The target is a DUF4279 domain-containing protein: MNKTKVKVEFVIVGDEFNPGLVTEKLQINPNEYWVKGDDIKGRNIKRKDSCWIIGTEYEESSDINNQIIKVLNKIQDKKSNLCELGEYFNLEYILLIIINIEENEKPAIYFENEVIQFMNDIKGKIDIDLYIF

The starting binder is a nanobody, numbered sequentially along its chain: EVQLVESGGGVVQPGGSLRLSCAASGFTLSLYDMYWYRQAAGIERELIAAILSNGDSRYVDSVKGRFTISRDNSENTMYLQMNSLRAEDTGLYYCARKNHRAKLLKGLDGIIWGQGTLVTVSS

A model of the two together, with the target as the first chain:
Amino acid sequence: MNKTKVKVEFVIVGDEFNPGLVTEKLQINPNEYWVKGDDIKGRNIKRKDSCWIIGTEYEESSDINNQIIKVLNKIQDKKSNLCELGEYFNLEYILLIIINIEENEKPAIYFENEVIQFMNDIKGKIDIDLYIF
Amino acid sequence: EVQLVESGGGVVQPGGSLRLSCAASGFTLSLYDMYWYRQAAGIERELIAAILSNGDSRYVDSVKGRFTISRDNSENTMYLQMNSLRAEDTGLYYCARKNHRAKLLKGLDGIIWGQGTLVTVSS
Repeated sequence: MNKTKVKVEFVIVGDEFNPGLVTEKLQINPNEYWVKGDDIKGRNIKRKDSCWIIGTEYEESSDINNQIIKVLNKIQDKKSNLCELGEYFNLEYILLIIINIEENEKPAIYFENEVIQFMNDIKGKIDIDLYIF
Repeated sequence: EVQLVESGGGVVQPGGSLRLSCAASGFTLSLYDMYWYRQAAGIERELIAAILSNGDSRYVDSVKGRFTISRDNSENTMYLQMNSLRAEDTGLYYCARKNHRAKLLKGLDGIIWGQGTLVTVSS
């Protein structure tokens, strides 16, 4: 089987926004969230941004789109809400892709037009962290 | 303050074993992907193993079958059990914590390094 693992997250970042409002507006419960000023667990420092995150776990994968689609399926019909939230709160949207390549089993890395258009429409960024084992 | 402290390095014969420790303070180790790197003289640091936040282990080919990464969440410590050591395993061993989101967030370091622990495999 393919030992390469991929994890994809959709990350909403802003200065001072209420993640609960994002949850309410999108009707999606985040995997993780915090507000500016929250303590960082296990550290003596505080969050300097507010954040709202959904995503996959690490999964065996031969194509990053298998994980991208799991995330985008949750938000594909929320584009107008994301645009409104982003403009009002000055939010950044990031699709974060973490790829752990193992045994030289490189996954397909490409973006479907639907992904490109969705991310462009919400003024989001795509970020890839690649690790080769 | 966030710290990683490696220990357990030393001098060992080829074929021998060592167990390295990486004690974490200032953060909960199991919430992050954790890594072991090594650096031979004159070479850049190379990744050798990882234990992901979900508990999965990963290894580069040169150490597979010989090295085992693990963690003890109650001690907030990561380990590297190194068996069947070879001269080419000689180097300074670092543990590292990566926060994949850090470049998206203010006030966070993307990677935290320990000071390193020296492993010498001499014939």

The site lies largely on β-strands of the target, where hydrophobic residues such as Val13, Trp34, Ile94, Leu96 and Tyr131 mix with acidic ones such as Glu9, Glu32, Asp127 and Asp129. It also takes in a basic loop running from Ile40 to Asp49. All structures and binding effects described here are computed, and none has been measured.

Round 1 combines L52P in CDR2 with H100Y in CDR3, and the pair is predicted to impair binding. Neither the starting design nor this variant can be placed reliably on the target, so contacts cannot explain the result. The starting design remains the template, the best design so far, on which each new variant is built.

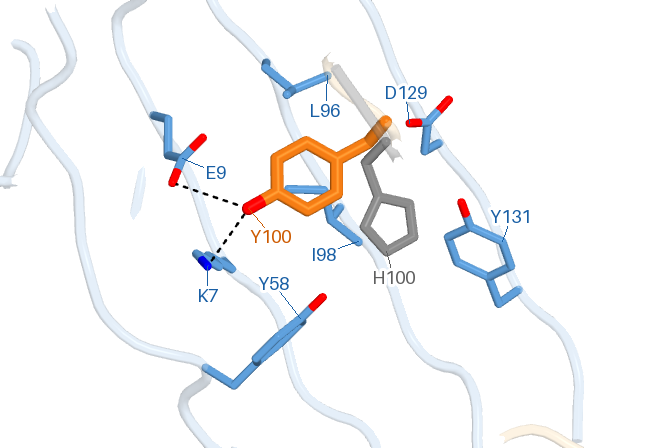
H100Y with target Leu96, Ile98 and Tyr131; in close-ups the old side chain is gray, the new one orange and the target's residues blue. Each close-up shows one of several predicted models, with close polar atoms joined by dashes; the text follows the consensus of the predictions, so the two can differ.

In round 2, D33T in CDR1 and R101Y in CDR3 give a variant predicted to bind worse. Two charges disappear, but with no dependable model of the complex their roles are unclear. Both mutations are dropped.

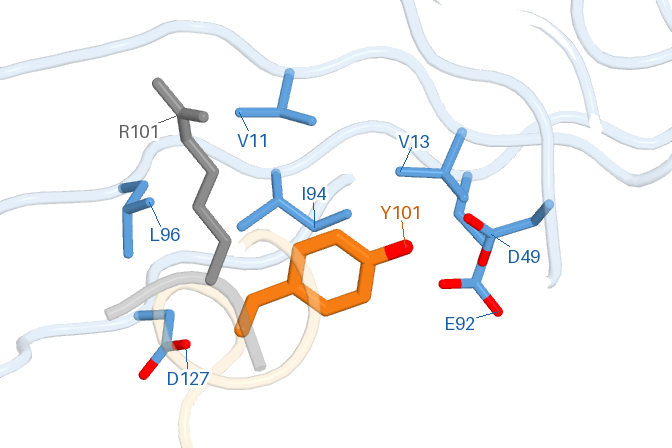
R101Y with target Val11, Val13, Ile94 and Leu96.

Round 3 makes S53T in CDR2, with little predicted effect on binding. Threonine keeps the hydroxyl and adds a methyl group. The binder's placement is still uncertain, and the template stands.

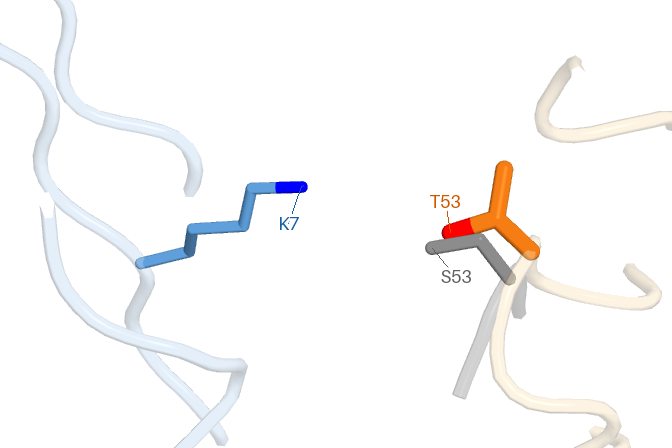
S53T with target Lys7.

Round 4 introduces L104W in CDR3, which is predicted to improve binding. The complex now has a well-defined arrangement, in which Trp104 lies against target Ile94, Lys125 and Asp127 and hydrogen-bonds to that aspartate. The indole probably suits this mixed patch because it offers both a broad nonpolar face and an NH donor. This variant becomes the template.

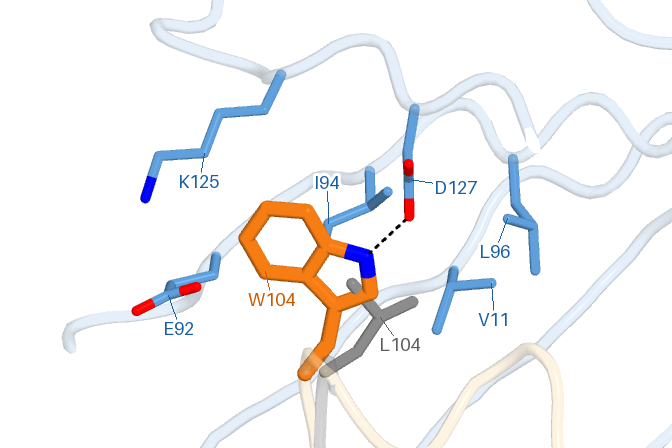
L104W with target Ile94, Lys125 and Asp127.

With R101E, the round 5 variant is predicted to bind much worse. In the template, Arg101 forms salt bridges with target Glu9 and Glu32 and rests against Ile53. Glutamate would bring a negative charge to that acidic pair, a likely reason why the variant has no clear binding mode. Arg101 stays.

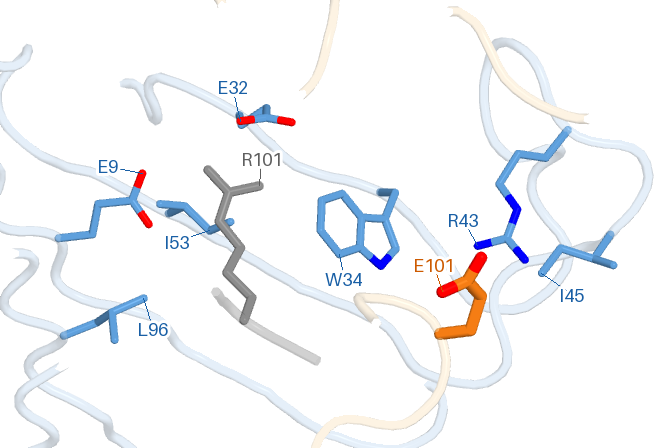
R101E overlaid on the template's pose, with target Glu9, Glu32 and Ile53.

Round 6 pairs Y35F in CDR1 with L105D in CDR3 and is predicted to impair binding. Either ring at position 35 contacts target Tyr131. Leu105, however, sits against target Val13 and Trp34, whereas aspartate gives up those contacts and lies near the like charge of target Asp49. Binder Thr28 also loses its backbone hydrogen bond to target Gly42. L105D seems the likelier cause, though it is not tested alone, and neither mutation is kept.

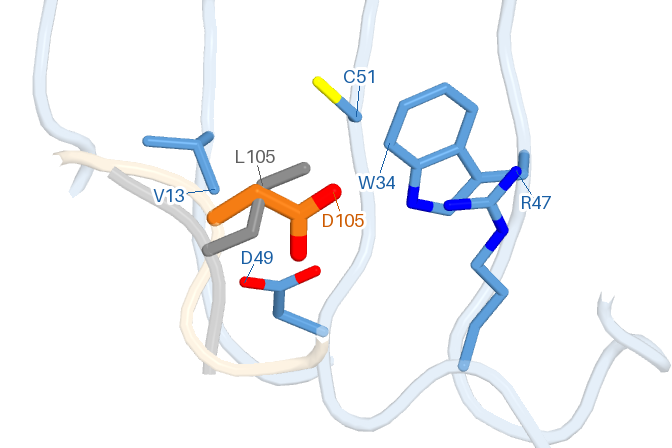
L105D with target Val13, Trp34 and Asp49.

In round 7, W104I and L105P together are predicted to impair binding severely. The variant cannot be positioned with confidence. Isoleucine lacks tryptophan's hydrogen bond donor, and proline shortens the neighboring side chain while constraining the backbone, so either could be responsible. The template is unchanged.

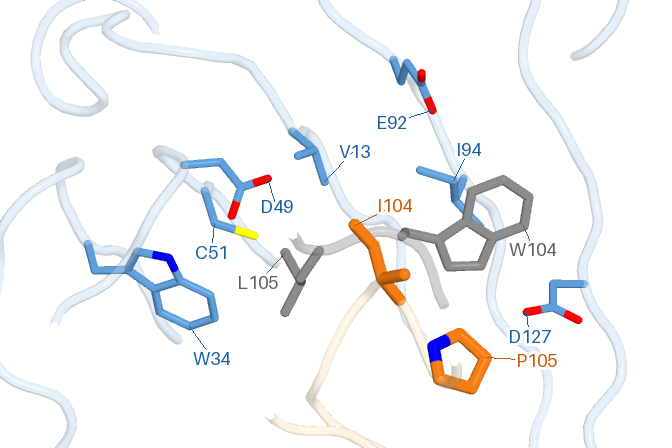
W104I and L105P overlaid on the template's pose, with target Val13, Trp34, Ile94 and Asp127.

Round 8 tests K98R and W104L, both in CDR3, and the variant is predicted to bind worse. Lys98 has a salt bridge to target Asp129 and touches Tyr131; arginine keeps the tyrosine contact but trades the salt bridge for a hydrogen bond to Tyr131. Leu104 reaches target Val11 and Ile94 but misses Lys125 and Asp127. Given round 4, losing the indole probably contributes. Both mutations are discarded.

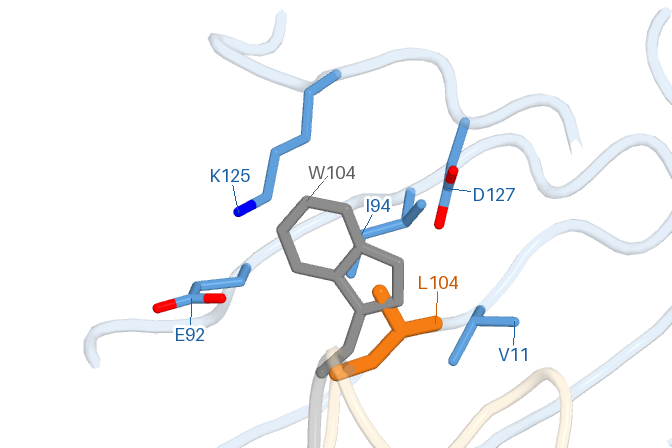
W104L with target Val11, Ile94, Lys125 and Asp127.

The round 9 mutation, L105W, is predicted to impair binding greatly. Leucine fits against target Val13 and Trp34, while the tryptophan variant yields no reliable complex. This suggests that the space is too small for an indole, and that hydrophobicity alone is not enough. Leu105 is retained.

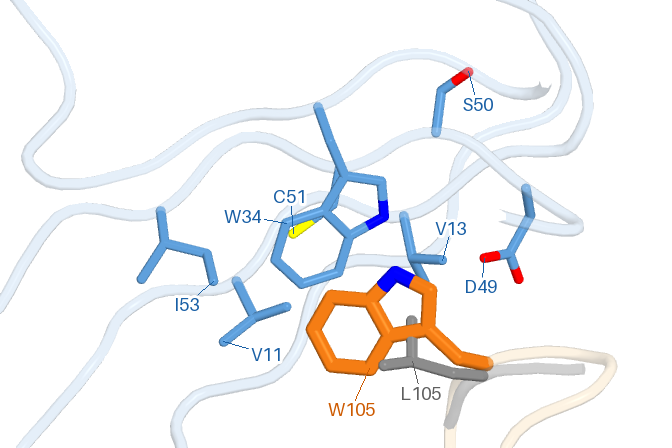
L105W with target Val13, Trp34 and Asp49.

Round 10 combines K98Q and W104E, giving a variant predicted to bind far worse. Its orientation on the target is unresolved. Glutamine cannot preserve the salt bridge to target Asp129, and glutamate at 104 would probably be repelled by Asp127, which had accepted tryptophan's hydrogen bond. Neither is carried forward.

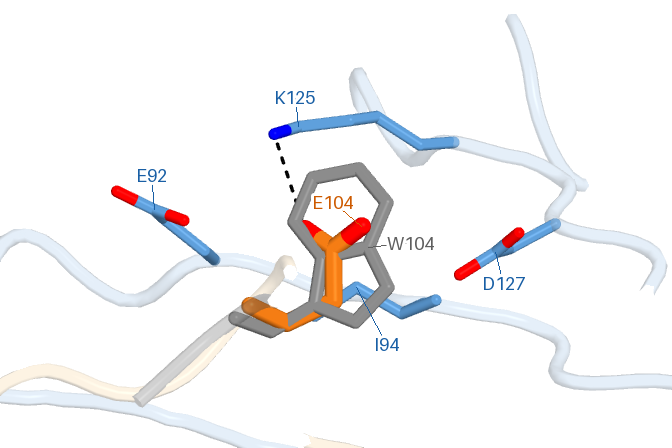
W104E with target Glu92, Ile94, Lys125 and Asp127.

In round 11, the CDR3 mutations K103V and L105Q are predicted to impair binding sharply. Valine removes the charge that pairs Lys103 with target Asp127, and glutamine puts a polar amide where leucine met Val13 and Trp34. No trustworthy arrangement emerges, and the two effects cannot be separated. The template stays as it is.

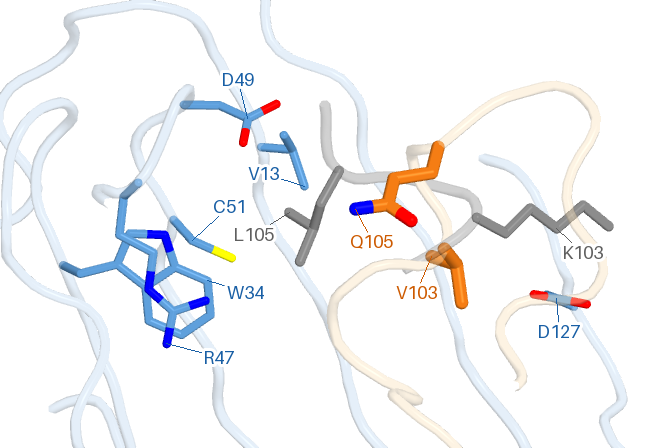
L105Q and K103V overlaid on the template's pose, with target Val13, Trp34 and Asp127.

Round 12 makes N99D and H100P in CDR3, and the variant is predicted to bind better. Position 99 has no persistent target contact before or after. His100 touches target Ile98 and Tyr131 and hydrogen-bonds to Asp129, whereas Pro100 nestles against Leu96, Ile98 and Asp129 without that bond. Proline may suit this largely nonpolar surface and may stiffen the loop, but neither mutation can be credited alone. Elsewhere, binder Arg58 gains contact with target Glu102 as binder Lys64 loses its salt bridge there, and binder Asp33 loses a hydrogen bond to target Tyr58. Both mutations enter the template.

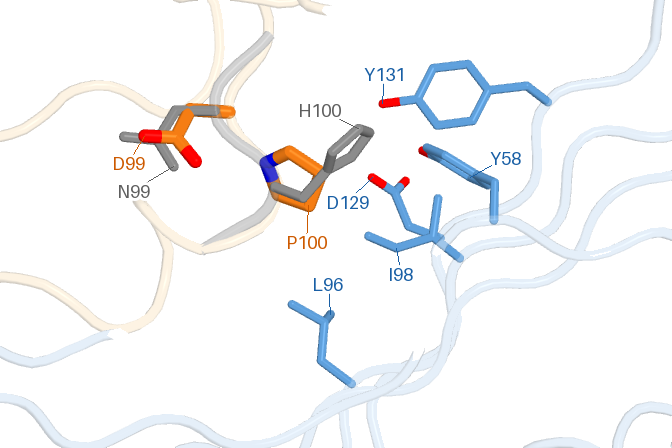
H100P and N99D with target Leu96, Ile98, Asp129 and Tyr131.

With L31D in CDR1 and W104L, the round 13 variant is predicted to bind much worse. Asp31 keeps leucine's contact with target Lys41 and adds a salt bridge, and binder Lys103 gains one with target Asp129. Against this, Leu104 again lacks the indole's contacts with target Lys125 and Asp127, and the backbone bond from binder Thr28 to target Gly42 is lost. The new charge pairs apparently do not compensate, and the variant is set aside.

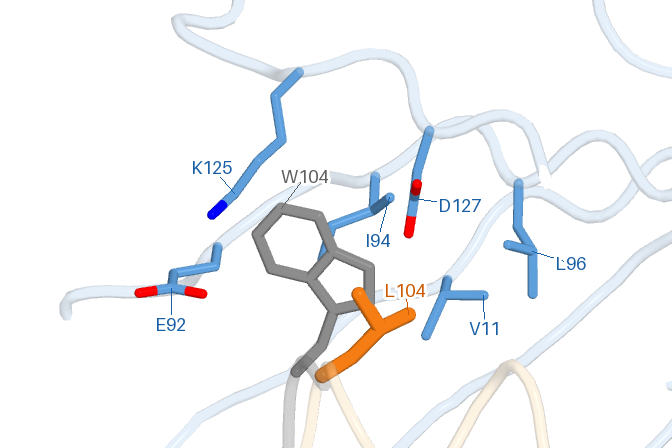
W104L with target Val11, Ile94, Leu96 and Asp127.

Round 14 changes CDR1 with F27M and Y32D, which together are predicted to improve binding. Phe27 lies against target Arg43, while methionine only grazes Gly42 and Arg43. Tyr32 brushes target Ile40 and Arg43, and aspartate has no lasting contact. Meanwhile, binder Val2 and the backbone of Gly26 both take up contact with Arg43. The benefit may therefore be indirect, coming from a resettled CDR1 or from added negative charge near the basic loop. The pair is carried forward.

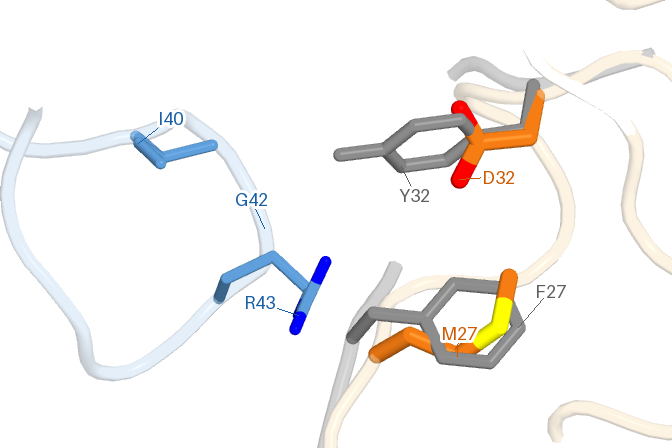
F27M and Y32D with target Ile40, Gly42 and Arg43.

In round 15, L108E in CDR3 leaves predicted binding about the same. Leucine's nonpolar contact with target Ile40 gives way to salt bridges with Arg43 and Arg47. These may only repay the lost packing and the cost of removing water from the charges. The template keeps Leu108.

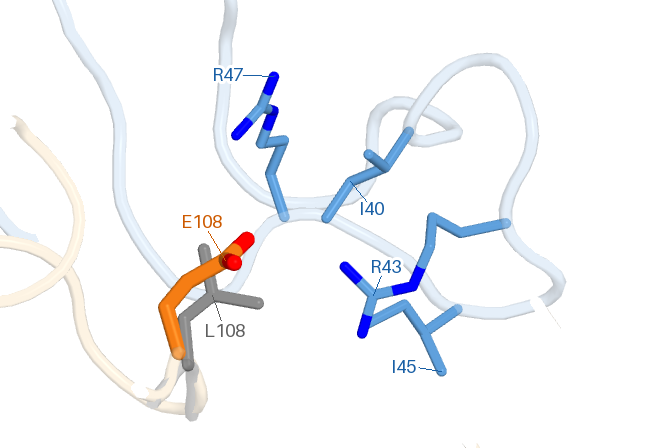
L108E with target Ile40, Arg43 and Arg47.

Round 16 tests G26R in CDR1, and the variant is predicted to bind about as well as the template. Glycine's backbone hydrogen bond to target Arg43 is replaced by glancing contacts with Gly42 and Arg43, and binder Arg58 loses contact with target Glu102. Neither lost interaction seems decisive. Gly26 remains.

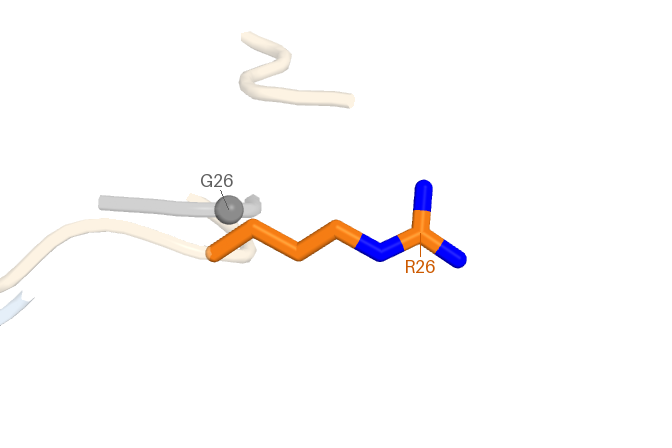
G26R, with no target residue near enough to be drawn.

Round 17 introduces K98H, which is predicted to improve binding. In this template, Lys98 touches target Tyr131 but no longer forms its earlier salt bridge to Asp129. Histidine keeps the tyrosine contact and adds a hydrogen bond to it, which plausibly explains the gain. Arginine made such a bond in round 8, where W104L may have masked any benefit. His98 is kept.

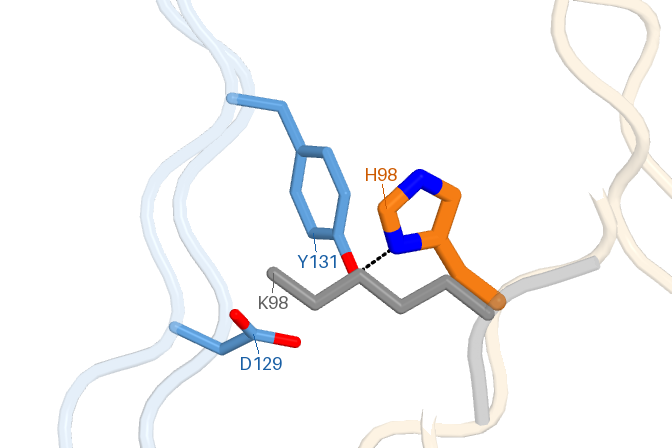
K98H with target Asp129 and Tyr131.

The best design in the series carries F27M, Y32D, K98H, N99D, H100P and L104W, and is predicted to bind far better than the starting nanobody: EVQLVESGGGVVQPGGSLRLSCAASGMTLSLDDMYWYRQAAGIERELIAAILSNGDSRYVDSVKGRFTISRDNSENTMYLQMNSLRAEDTGLYYCARHDPRAKWLKGLDGIIWGQGTLVTVSS

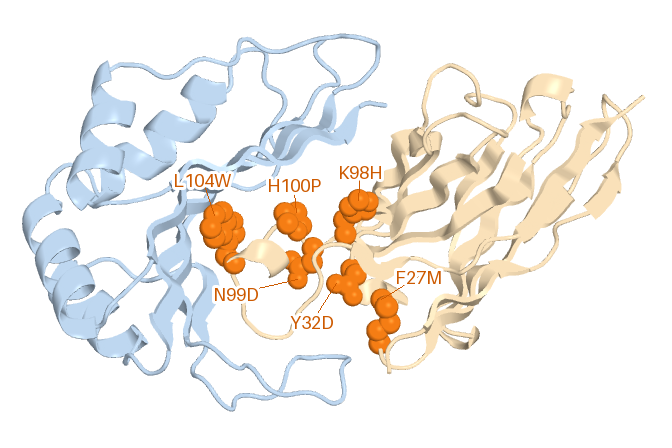
The whole final complex, with the target pale blue, the binder pale orange and side chains that differ from the start as orange spheres.

Against this target, the predictions favor a CDR3 that matches the strands' acidic and hydrophobic patches residue by residue. The clearest preferences, each supported by a single mutation, are tryptophan at 104 for target Ile94 and Asp127, a positive arginine at 101 for Glu9 and Glu32, a medium-sized leucine at 105 for Val13 and Trp34, and a hydrogen-bonding histidine at 98 for Tyr131. Evidence from paired mutations also favors binder Pro100 with Asp99, and Met27 with Asp32, and is consistent with keeping Lys103 opposite target Asp127. Around this core, CDR1 holds the target's Lys41 to Arg43 segment, partly through backbone bonds, while binder Leu47, Ala50 and Val60, which were not varied, meet target Phe133.

The predictions disfavor a negative charge at 101, smaller or acidic replacements for Trp104, and bulky, polar or proline residues at 105, although several of these were seen only in pairs. They also give no reason to count on extra salt bridges to the basic loop, since neither variant that adds them is predicted to bind better.